The site on Glyoxalase domain-containing protein 5 posed a problem of mixed chemistry. Acidic and basic side chains lay among small nonpolar residues and aromatic rings, spread over helix, strand and loop, and an antibody Fv had to cover this surface while compensating any polar groups it removed from water. All structures and effects on binding described here were computed, not measured.

Target sequence: MIKRLDHLVLTVRDVQATCAFYTRYLQMELITFKGDRKALKFGQQKINLHQYGNEFEPKAHHPTPGSGDLCFITSEPIKLIQTRLESKGIRLEEGPVQRTGANGPILSIYFRDPDGNLLELSNEL

Starting Fv: VH: QITLKESGPTLVKPTQTLTLTCTVSGFSLTGVFINWIRQPPGKALEWLGVILFEEFNYYNAAFMSRLTITKDNSKNQVVLTMNNMDPVDTATYYCARGGGFGSRSPLKYWGQGTLVTVSS VL: DIQMTQSPSSLSASVGDRVTITCKASQDIKRLLAWYQQKPGKAPKLLIYDASKRQTGVPDRFSGSGYGTDFTFTISSLQPEDIATYFCQQYKSNTYTFGQGTKLEIK

Predicted complex (target, then binder):
Amino acid sequence: MIKRLDHLVLTVRDVQATCAFYTRYLQMELITFKGDRKALKFGQQKINLHQYGNEFEPKAHHPTPGSGDLCFITSEPIKLIQTRLESKGIRLEEGPVQRTGANGPILSIYFRDPDGNLLELSNEL
Amino acid sequence: QITLKESGPTLVKPTQTLTLTCTVSGFSLTGVFINWIRQPPGKALEWLGVILFEEFNYYNAAFMSRLTITKDNSKNQVVLTMNNMDPVDTATYYCARGGGFGSRSPLKYWGQGTLVTVSS
Amino acid sequence: DIQMTQSPSSLSASVGDRVTITCKASQDIKRLLAWYQQKPGKAPKLLIYDASKRQTGVPDRFSGSGYGTDFTFTISSLQPEDIATYFCQQYKSNTYTFGQGTKLEIK
Repeated sequence: MIKRLDHLVLTVRDVQATCAFYTRYLQMELITFKGDRKALKFGQQKINLHQYGNEFEPKAHHPTPGSGDLCFITSEPIKLIQTRLESKGIRLEEGPVQRTGANGPILSIYFRDPDGNLLELSNEL
Repeated sequence: QITLKESGPTLVKPTQTLTLTCTVSGFSLTGVFINWIRQPPGKALEWLGVILFEEFNYYNAAFMSRLTITKDNSKNQVVLTMNNMDPVDTATYYCARGGGFGSRSPLKYWGQGTLVTVSS
Repeated sequence: DIQMTQSPSSLSASVGDRVTITCKASQDIKRLLAWYQQKPGKAPKLLIYDASKRQTGVPDRFSGSGYGTDFTFTISSLQPEDIATYFCQQYKSNTYTFGQGTKLEIK
């Protein structure tokens, strides 16, 4: 029945700051749709952005900046990503460390986005 | 405990460049907006700008031609640089942050302020 | 820029009085407005955010209301320690702006 997650929505305090962060550090593609709505595309999925206090309807019952806890799989070696992020001023909250992924063990690093959402980047092992 | 502290006080001559350092403790600068605000004696507060990371700033248009804000996460420091100072720039300067990680506003945490005097 | 106009610029009141200060925005800022207290020689202290939400540790006598362009700050029963300058600030736009302030004195 369900094949995959097509998109999720993050409610953020500053849409432009989130766009800048995800394009700079996660190399996601910025998309504008329906005139002025912003999304961040990666692979075959996207993250749609709502401005806190001015969300588009329909919306989550409690749209809350910083409530996200997201894991992304990448084929780029985590050690290289860690070095690149740290050179750009990102401080990791944790990792590299092994975790349990949906398809088996993963090697992960963790850091925060501008709203404090937890971001995990992982290689499948 | 979250704290912010501005360097100074500072005496600057007209046309010189002001450099102020905001040193923070009790939190990581990564993912946190740091604002600079000033208050001329007996006058209203003026917001100068904010930084999240090296290439993401908002500046007040009235000051942006001579204002730069930079951030060094490893030193827990945010630096304000303002060129071509004039006696009208005499004010108390504050650094401030919002209440939560990633929050620009409202400004819950303020430094104590530092007096910058611009005179010959 | 969104201009914030406060009124009055100063006022005198007695201990126990109800005090009201207003703030008008030049554009719709929804509820994205804060109120600060500033005592002489001190940094501003956040009292109210999102127009009506009291910051943790702020006494119940302080309240705020409003939406859009017209906002009100109220001290329900003035205390001696409430002598200060009060000002509003909008955070709807990328450029923050402050009201000019209201000096509050005790008769």

Numbering runs sequentially along each chain. The prefixes H: and L: mark the antibody's heavy and light chains, and residues without a prefix belong to the target. Each variant was compared with the reference, the best design up to that point.

## Variant 1: H:Y58L

With H:Y58L, in CDR-H2, predicted binding was weaker than for the starting design. H:Tyr58 had rested against Asp14 and formed a hydrogen bond with it, whereas the leucine variant could not be placed reliably on the target. Leucine lacks both the ring and the hydroxyl, so either loss could have mattered.

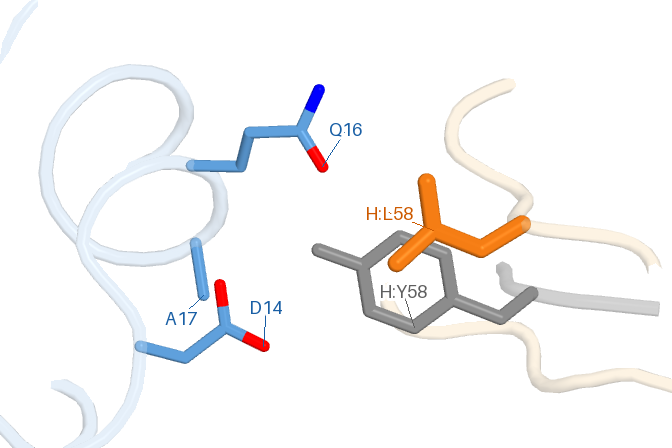
H:Y58L is shown beside Asp14, Gln16 and Ala17, with the old side chain gray, the new one orange and target residues blue. In every panel, a dashed line is a polar contact in that particular model; the text counts only contacts that most of the models share.

## Variant 2: H:F101M

The CDR-H3 substitution H:F101M ranked worse. H:Phe101 had lain across Arg112, Pro114, Asp115 and Gly116, and no dependable binding geometry emerged with methionine. A flat, rigid ring probably covered this stretch better than a flexible chain could.

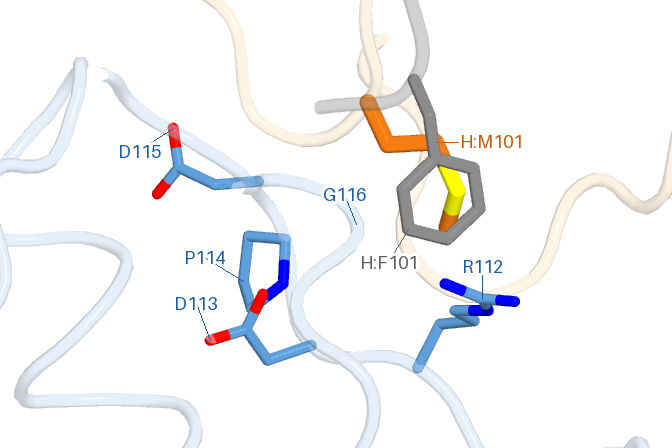
H:F101M is shown against the target segment from Arg112 to Gly116.

## Variant 3: H:S103G

H:S103G was expected to enhance affinity, and this variant became the reference. Serine had only grazed Arg13 and Pro114, and glycine made similarly marginal contact with Arg13 and Asp14, but neighbouring H:Arg104 gained packing against Gln51. The benefit may therefore have been indirect, with the loop settling differently once the serine side chain was gone.

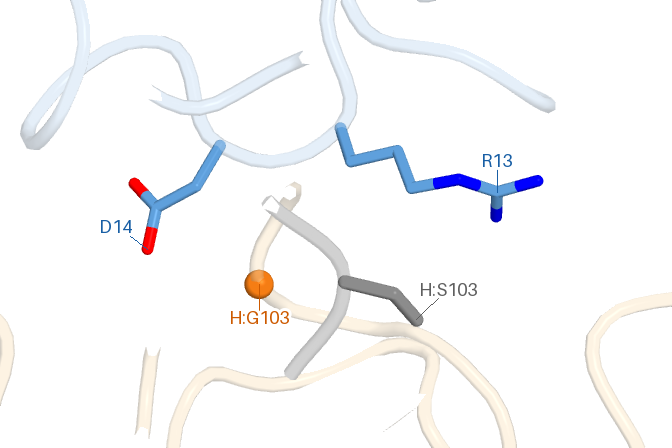
H:S103G appears with Arg13 and Asp14.

## Variant 4: H:S28D

In CDR-H1, H:S28D left the ranking essentially unchanged and was not kept. Where serine had scarcely reached Arg91, aspartate packed against it and formed a salt bridge. Meanwhile H:Phe101 lost its packing with Pro114, and L:Leu32 with Tyr52. Those losses, or the cost of stripping water from two charges, may have cancelled the gain.

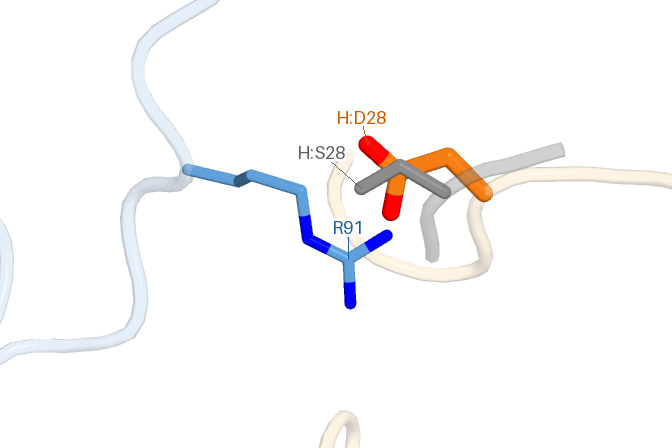
H:S28D is drawn next to Arg91.

## Variant 5: H:Y58V

H:Y58V was predicted to diminish binding. In the reference, the tyrosine hydrogen-bonded to both Asp14 and Gln16, while valine kept no consistent contact with the target, presumably being too short and offering no polar group. Elsewhere, H:Arg104 exchanged its contacts with Gln51 for a salt bridge to Asp14, and L:Asn94 lost a hydrogen bond to Gln16.

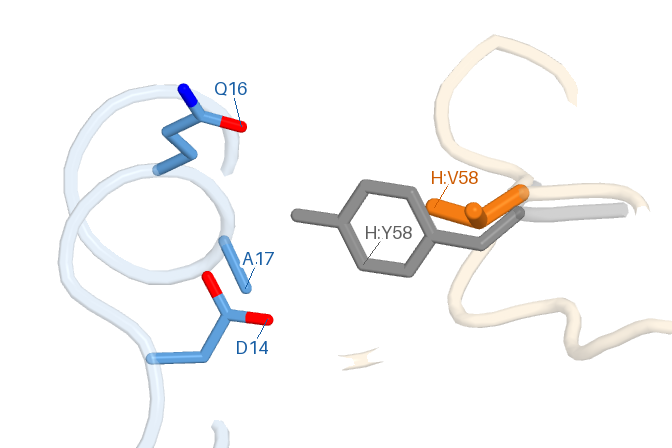
H:Y58V is shown with Asp14, Gln16 and Ala17.

## Variant 6: H:G103P

The H:G103P variant ranked about level with the reference, so glycine stayed. Proline settled against Arg13, Asp14 and Pro114, making fuller contact than glycine had. Other residues gained and lost interactions: H:Thr30, for example, acquired packing with Arg91 but gave up its hydrogen bond to the Gly89 backbone. Since the most flexible and the most constrained residue fared alike, flexibility alone was unlikely to explain glycine's advantage over serine.

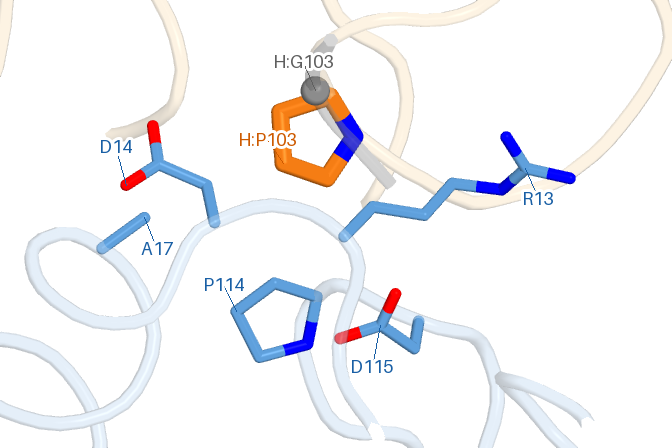
H:G103P appears among Arg13, Asp14, Ala17, Pro114 and Asp115.

## Variant 7: L:D50F

Predicted binding was far weaker after L:D50F, in CDR-L2. L:Asp50 had made a hydrogen bond to Tyr52, and the phenylalanine variant yielded no well-defined complex. A carboxylate is a good acceptor for a tyrosine hydroxyl, whereas a phenyl ring cannot fill that role and may also have crowded the interface.

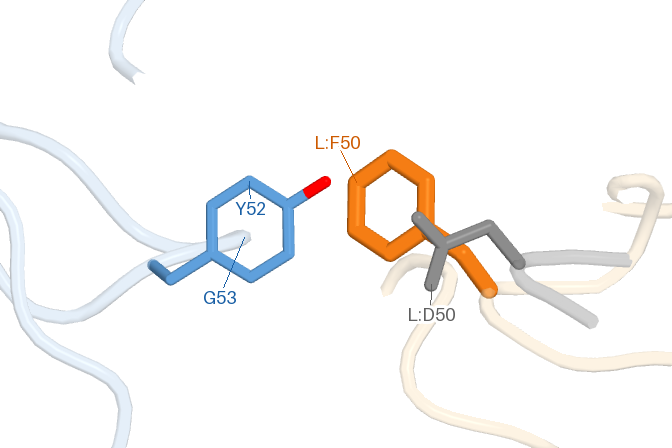
L:D50F is drawn with Tyr52 and Gly53.

## Variant 8: H:Y58F

H:Y58F ranked far lower than the reference. It removed only the hydroxyl, the group suited to bonding with Asp14 and Gln16, yet the antibody's placement became uncertain. Together with the leucine and valine results, this suggested that the position depended on hydrogen bonding, for which nonpolar bulk was no substitute.

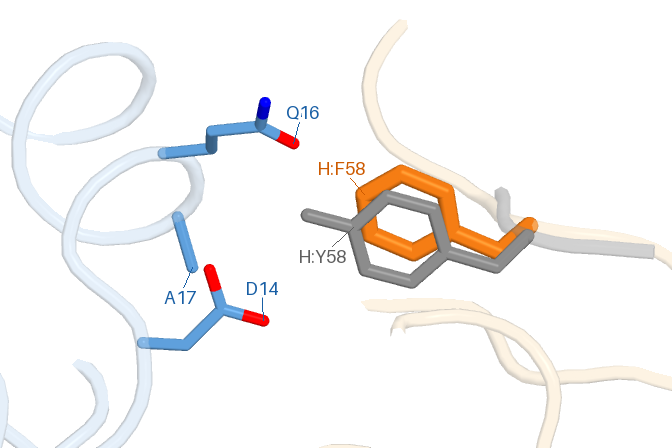
H:Y58F is shown near Asp14, Gln16 and Ala17.

## Variant 9: H:G100P

H:G100P was predicted to boost binding and was carried forward alongside H:S103G. Glycine had made no lasting contact, but proline lay against Arg13, and H:Arg104 gained a backbone hydrogen bond to the same residue. These gains apparently outweighed the loss of packing between H:Phe101 and Pro114 and of a hydrogen bond between H:Arg104 and Gln51. Proline's restricted backbone may also have reduced the cost of ordering CDR-H3.

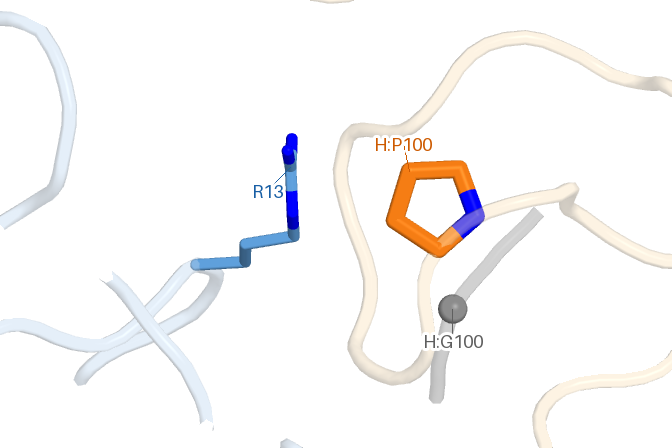
H:G100P appears beside Arg13.

## Variant 10: L:R31F

The CDR-L1 substitution L:R31F ranked higher and was added to the reference. The arginine's hydrogen bond to Tyr52 gave way to packing of the new ring against Tyr52 and Gly53, although H:Phe53 lost contact with Phe21. A tyrosine followed by a glycine can present a flat, accessible surface, which plausibly suited an aromatic partner better than a long, charged one.

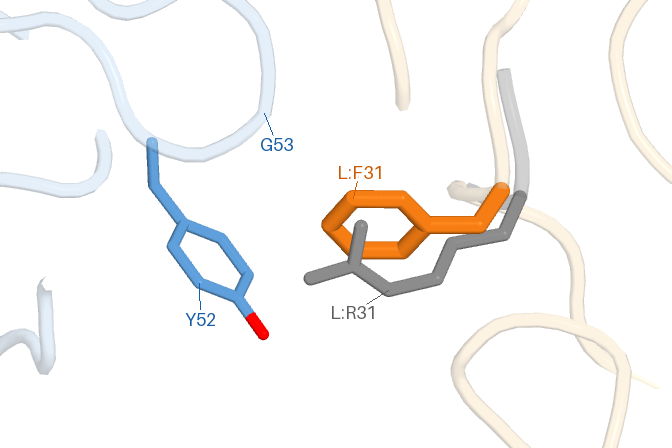
L:R31F is shown with Tyr52 and Gly53.

## Variant 11: H:E55D

Shortening an acidic side chain through H:E55D was expected to reduce affinity. Both residues formed a salt bridge with Arg24. With aspartate, however, H:Pro100 and H:Arg104 lost interactions with Arg13, and the backbone hydrogen bond between H:Gly102 and Pro114 disappeared, despite some new packing elsewhere. Holding the salt bridge with a shorter reach may have shifted the antibody at the expense of CDR-H3.

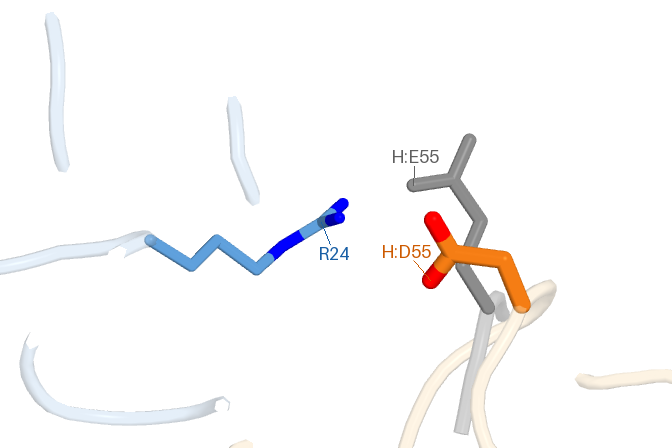
H:E55D is drawn beside Arg24.

## Variant 12: H:F56S

H:F56S ranked much worse. H:Phe56 had covered Gln16, Ala17 and Ala20 on the target helix, and the serine variant had no convincing bound arrangement. Alanines leave room on a helix face for a large nonpolar group, a space that small, polar serine probably could not fill.

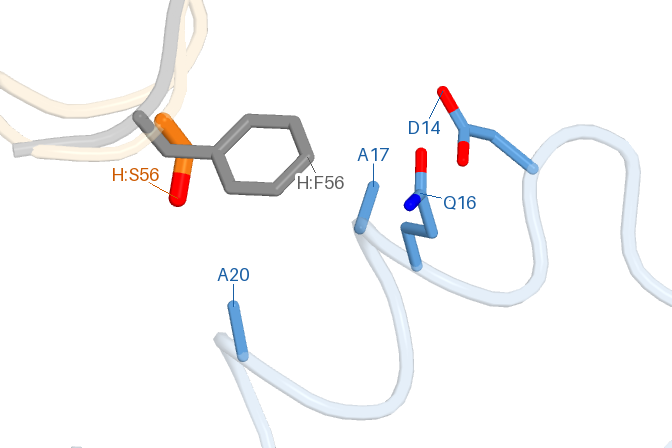
H:F56S, laid onto the earlier design's pose, is shown with Asp14, Gln16, Ala17 and Ala20.

## Variant 13: H:S105K

H:S105K was predicted to diminish binding sharply. Lysine touched Arg13 as serine had, but brought a positive charge close to the arginine's own. Arg13 gained a salt bridge with L:Asp50, while H:Leu52 and H:Gly102 lost their interactions with Pro114, and H:Phe101 its packing with Asp115. Repulsion and added bulk were the likely causes of this disruption.

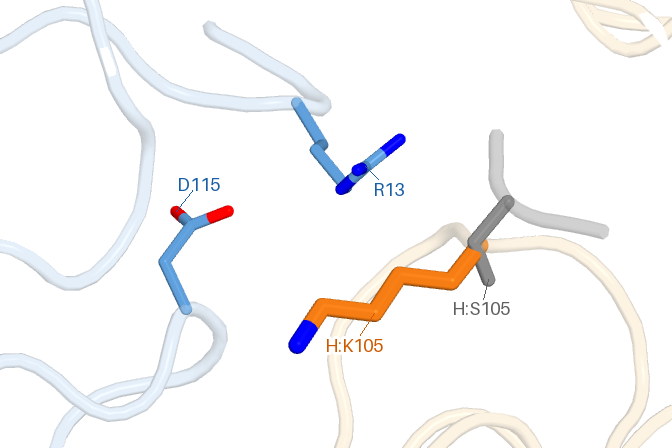
H:S105K appears with Arg13 and Asp115.

## Variant 14: H:F101Y

Predicted binding was about the same with H:F101Y, and phenylalanine was retained. Both rings lay against Asp115 and Gly116, and the added hydroxyl found no hydrogen-bonding partner on the target. Set beside the methionine result, this pointed to the aromatic ring as the useful feature.

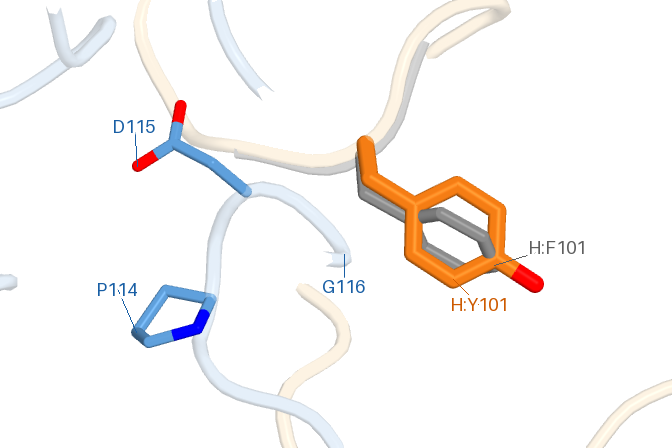
H:F101Y is shown with Pro114, Asp115 and Gly116.

## Variant 15: L:N94R

In CDR-L3, L:N94R ranked lower. Asparagine had merely brushed Gln16, whereas arginine packed against it, hydrogen-bonded to it and formed a salt bridge with Asp14. H:Arg104 also paired with Asp14, but H:Tyr58 lost both its hydrogen bond and its packing there. The new ion pairs seemed to have displaced a more valuable interaction.

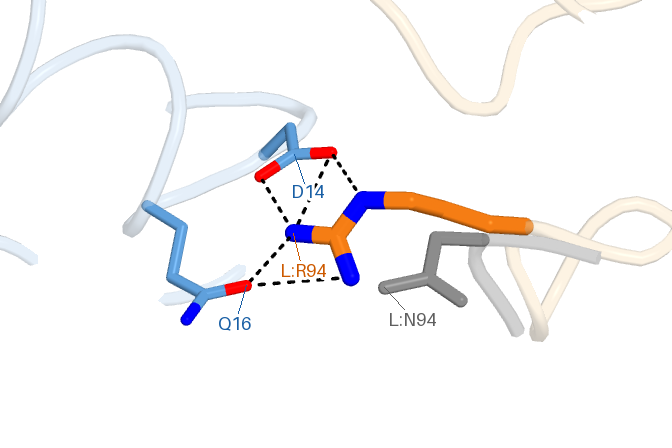
L:N94R is drawn near Asp14 and Gln16.

## Variant 16: H:P100M

H:P100M gave weaker predicted binding. Methionine rested against Arg13 just as proline had, so the contacts did not explain the difference. Proline's advantage over both glycine and methionine was consistent with a role in restraining the backbone.

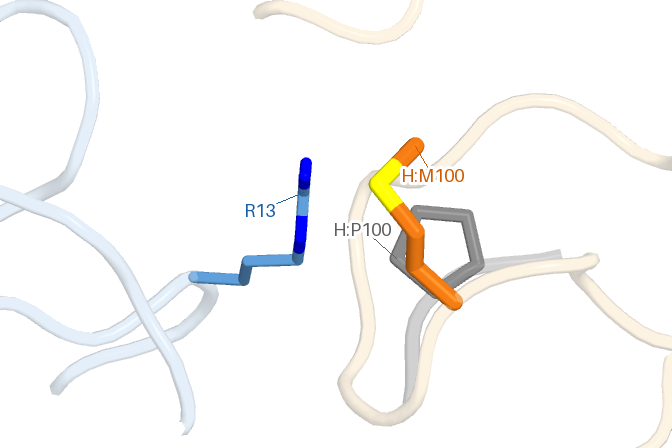
H:P100M is shown next to Arg13.

## The resulting interface

The best design combined H:S103G+H:G100P+L:R31F and ranked far better than the start, with a confidently modelled interface.

Final Fv: VH: QITLKESGPTLVKPTQTLTLTCTVSGFSLTGVFINWIRQPPGKALEWLGVILFEEFNYYNAAFMSRLTITKDNSKNQVVLTMNNMDPVDTATYYCARGGPFGGRSPLKYWGQGTLVTVSS VL: DIQMTQSPSSLSASVGDRVTITCKASQDIKFLLAWYQQKPGKAPKLLIYDASKRQTGVPDRFSGSGYGTDFTFTISSLQPEDIATYFCQQYKSNTYTFGQGTKLEIK

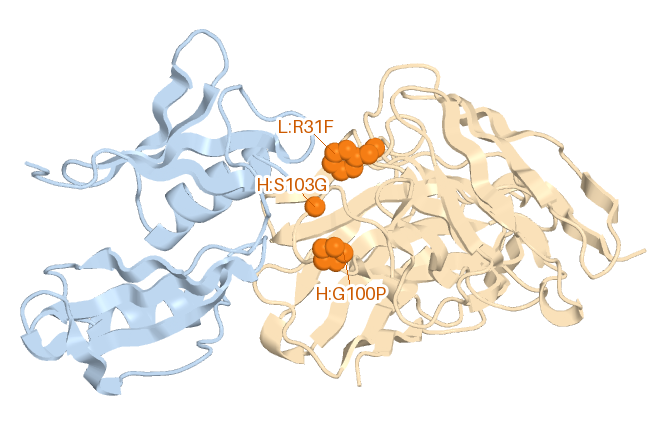
The whole final complex is shown with the target pale blue, the binder pale orange and the side chains that differ from the start as orange spheres.

The predictions favored an interface anchored by CDR-H2 along the target helix and the adjoining loop. It called for tyrosine at H:58 to hydrogen-bond with Asp14 and Gln16, a large nonpolar ring at H:56 over Ala17 and Ala20, and the reach of glutamate at H:55 toward Arg24. In CDR-H3 they favored proline at H:100 against Arg13, phenylalanine or tyrosine at H:101 over Asp115 and Gly116, glycine or proline at H:103, and small, neutral serine at H:105. The light chain did best when it met Tyr52 with both an aromatic ring at L:31 and a hydrogen-bonding aspartate at L:50.

The same predictions argued against placing lysine beside Arg13, replacing the hydrogen-bonding side chains at H:58 or L:50 with nonpolar ones, and introducing a competitor to H:Tyr58 at Asp14. Added salt bridges brought no predicted advantage when established contacts were lost along the way.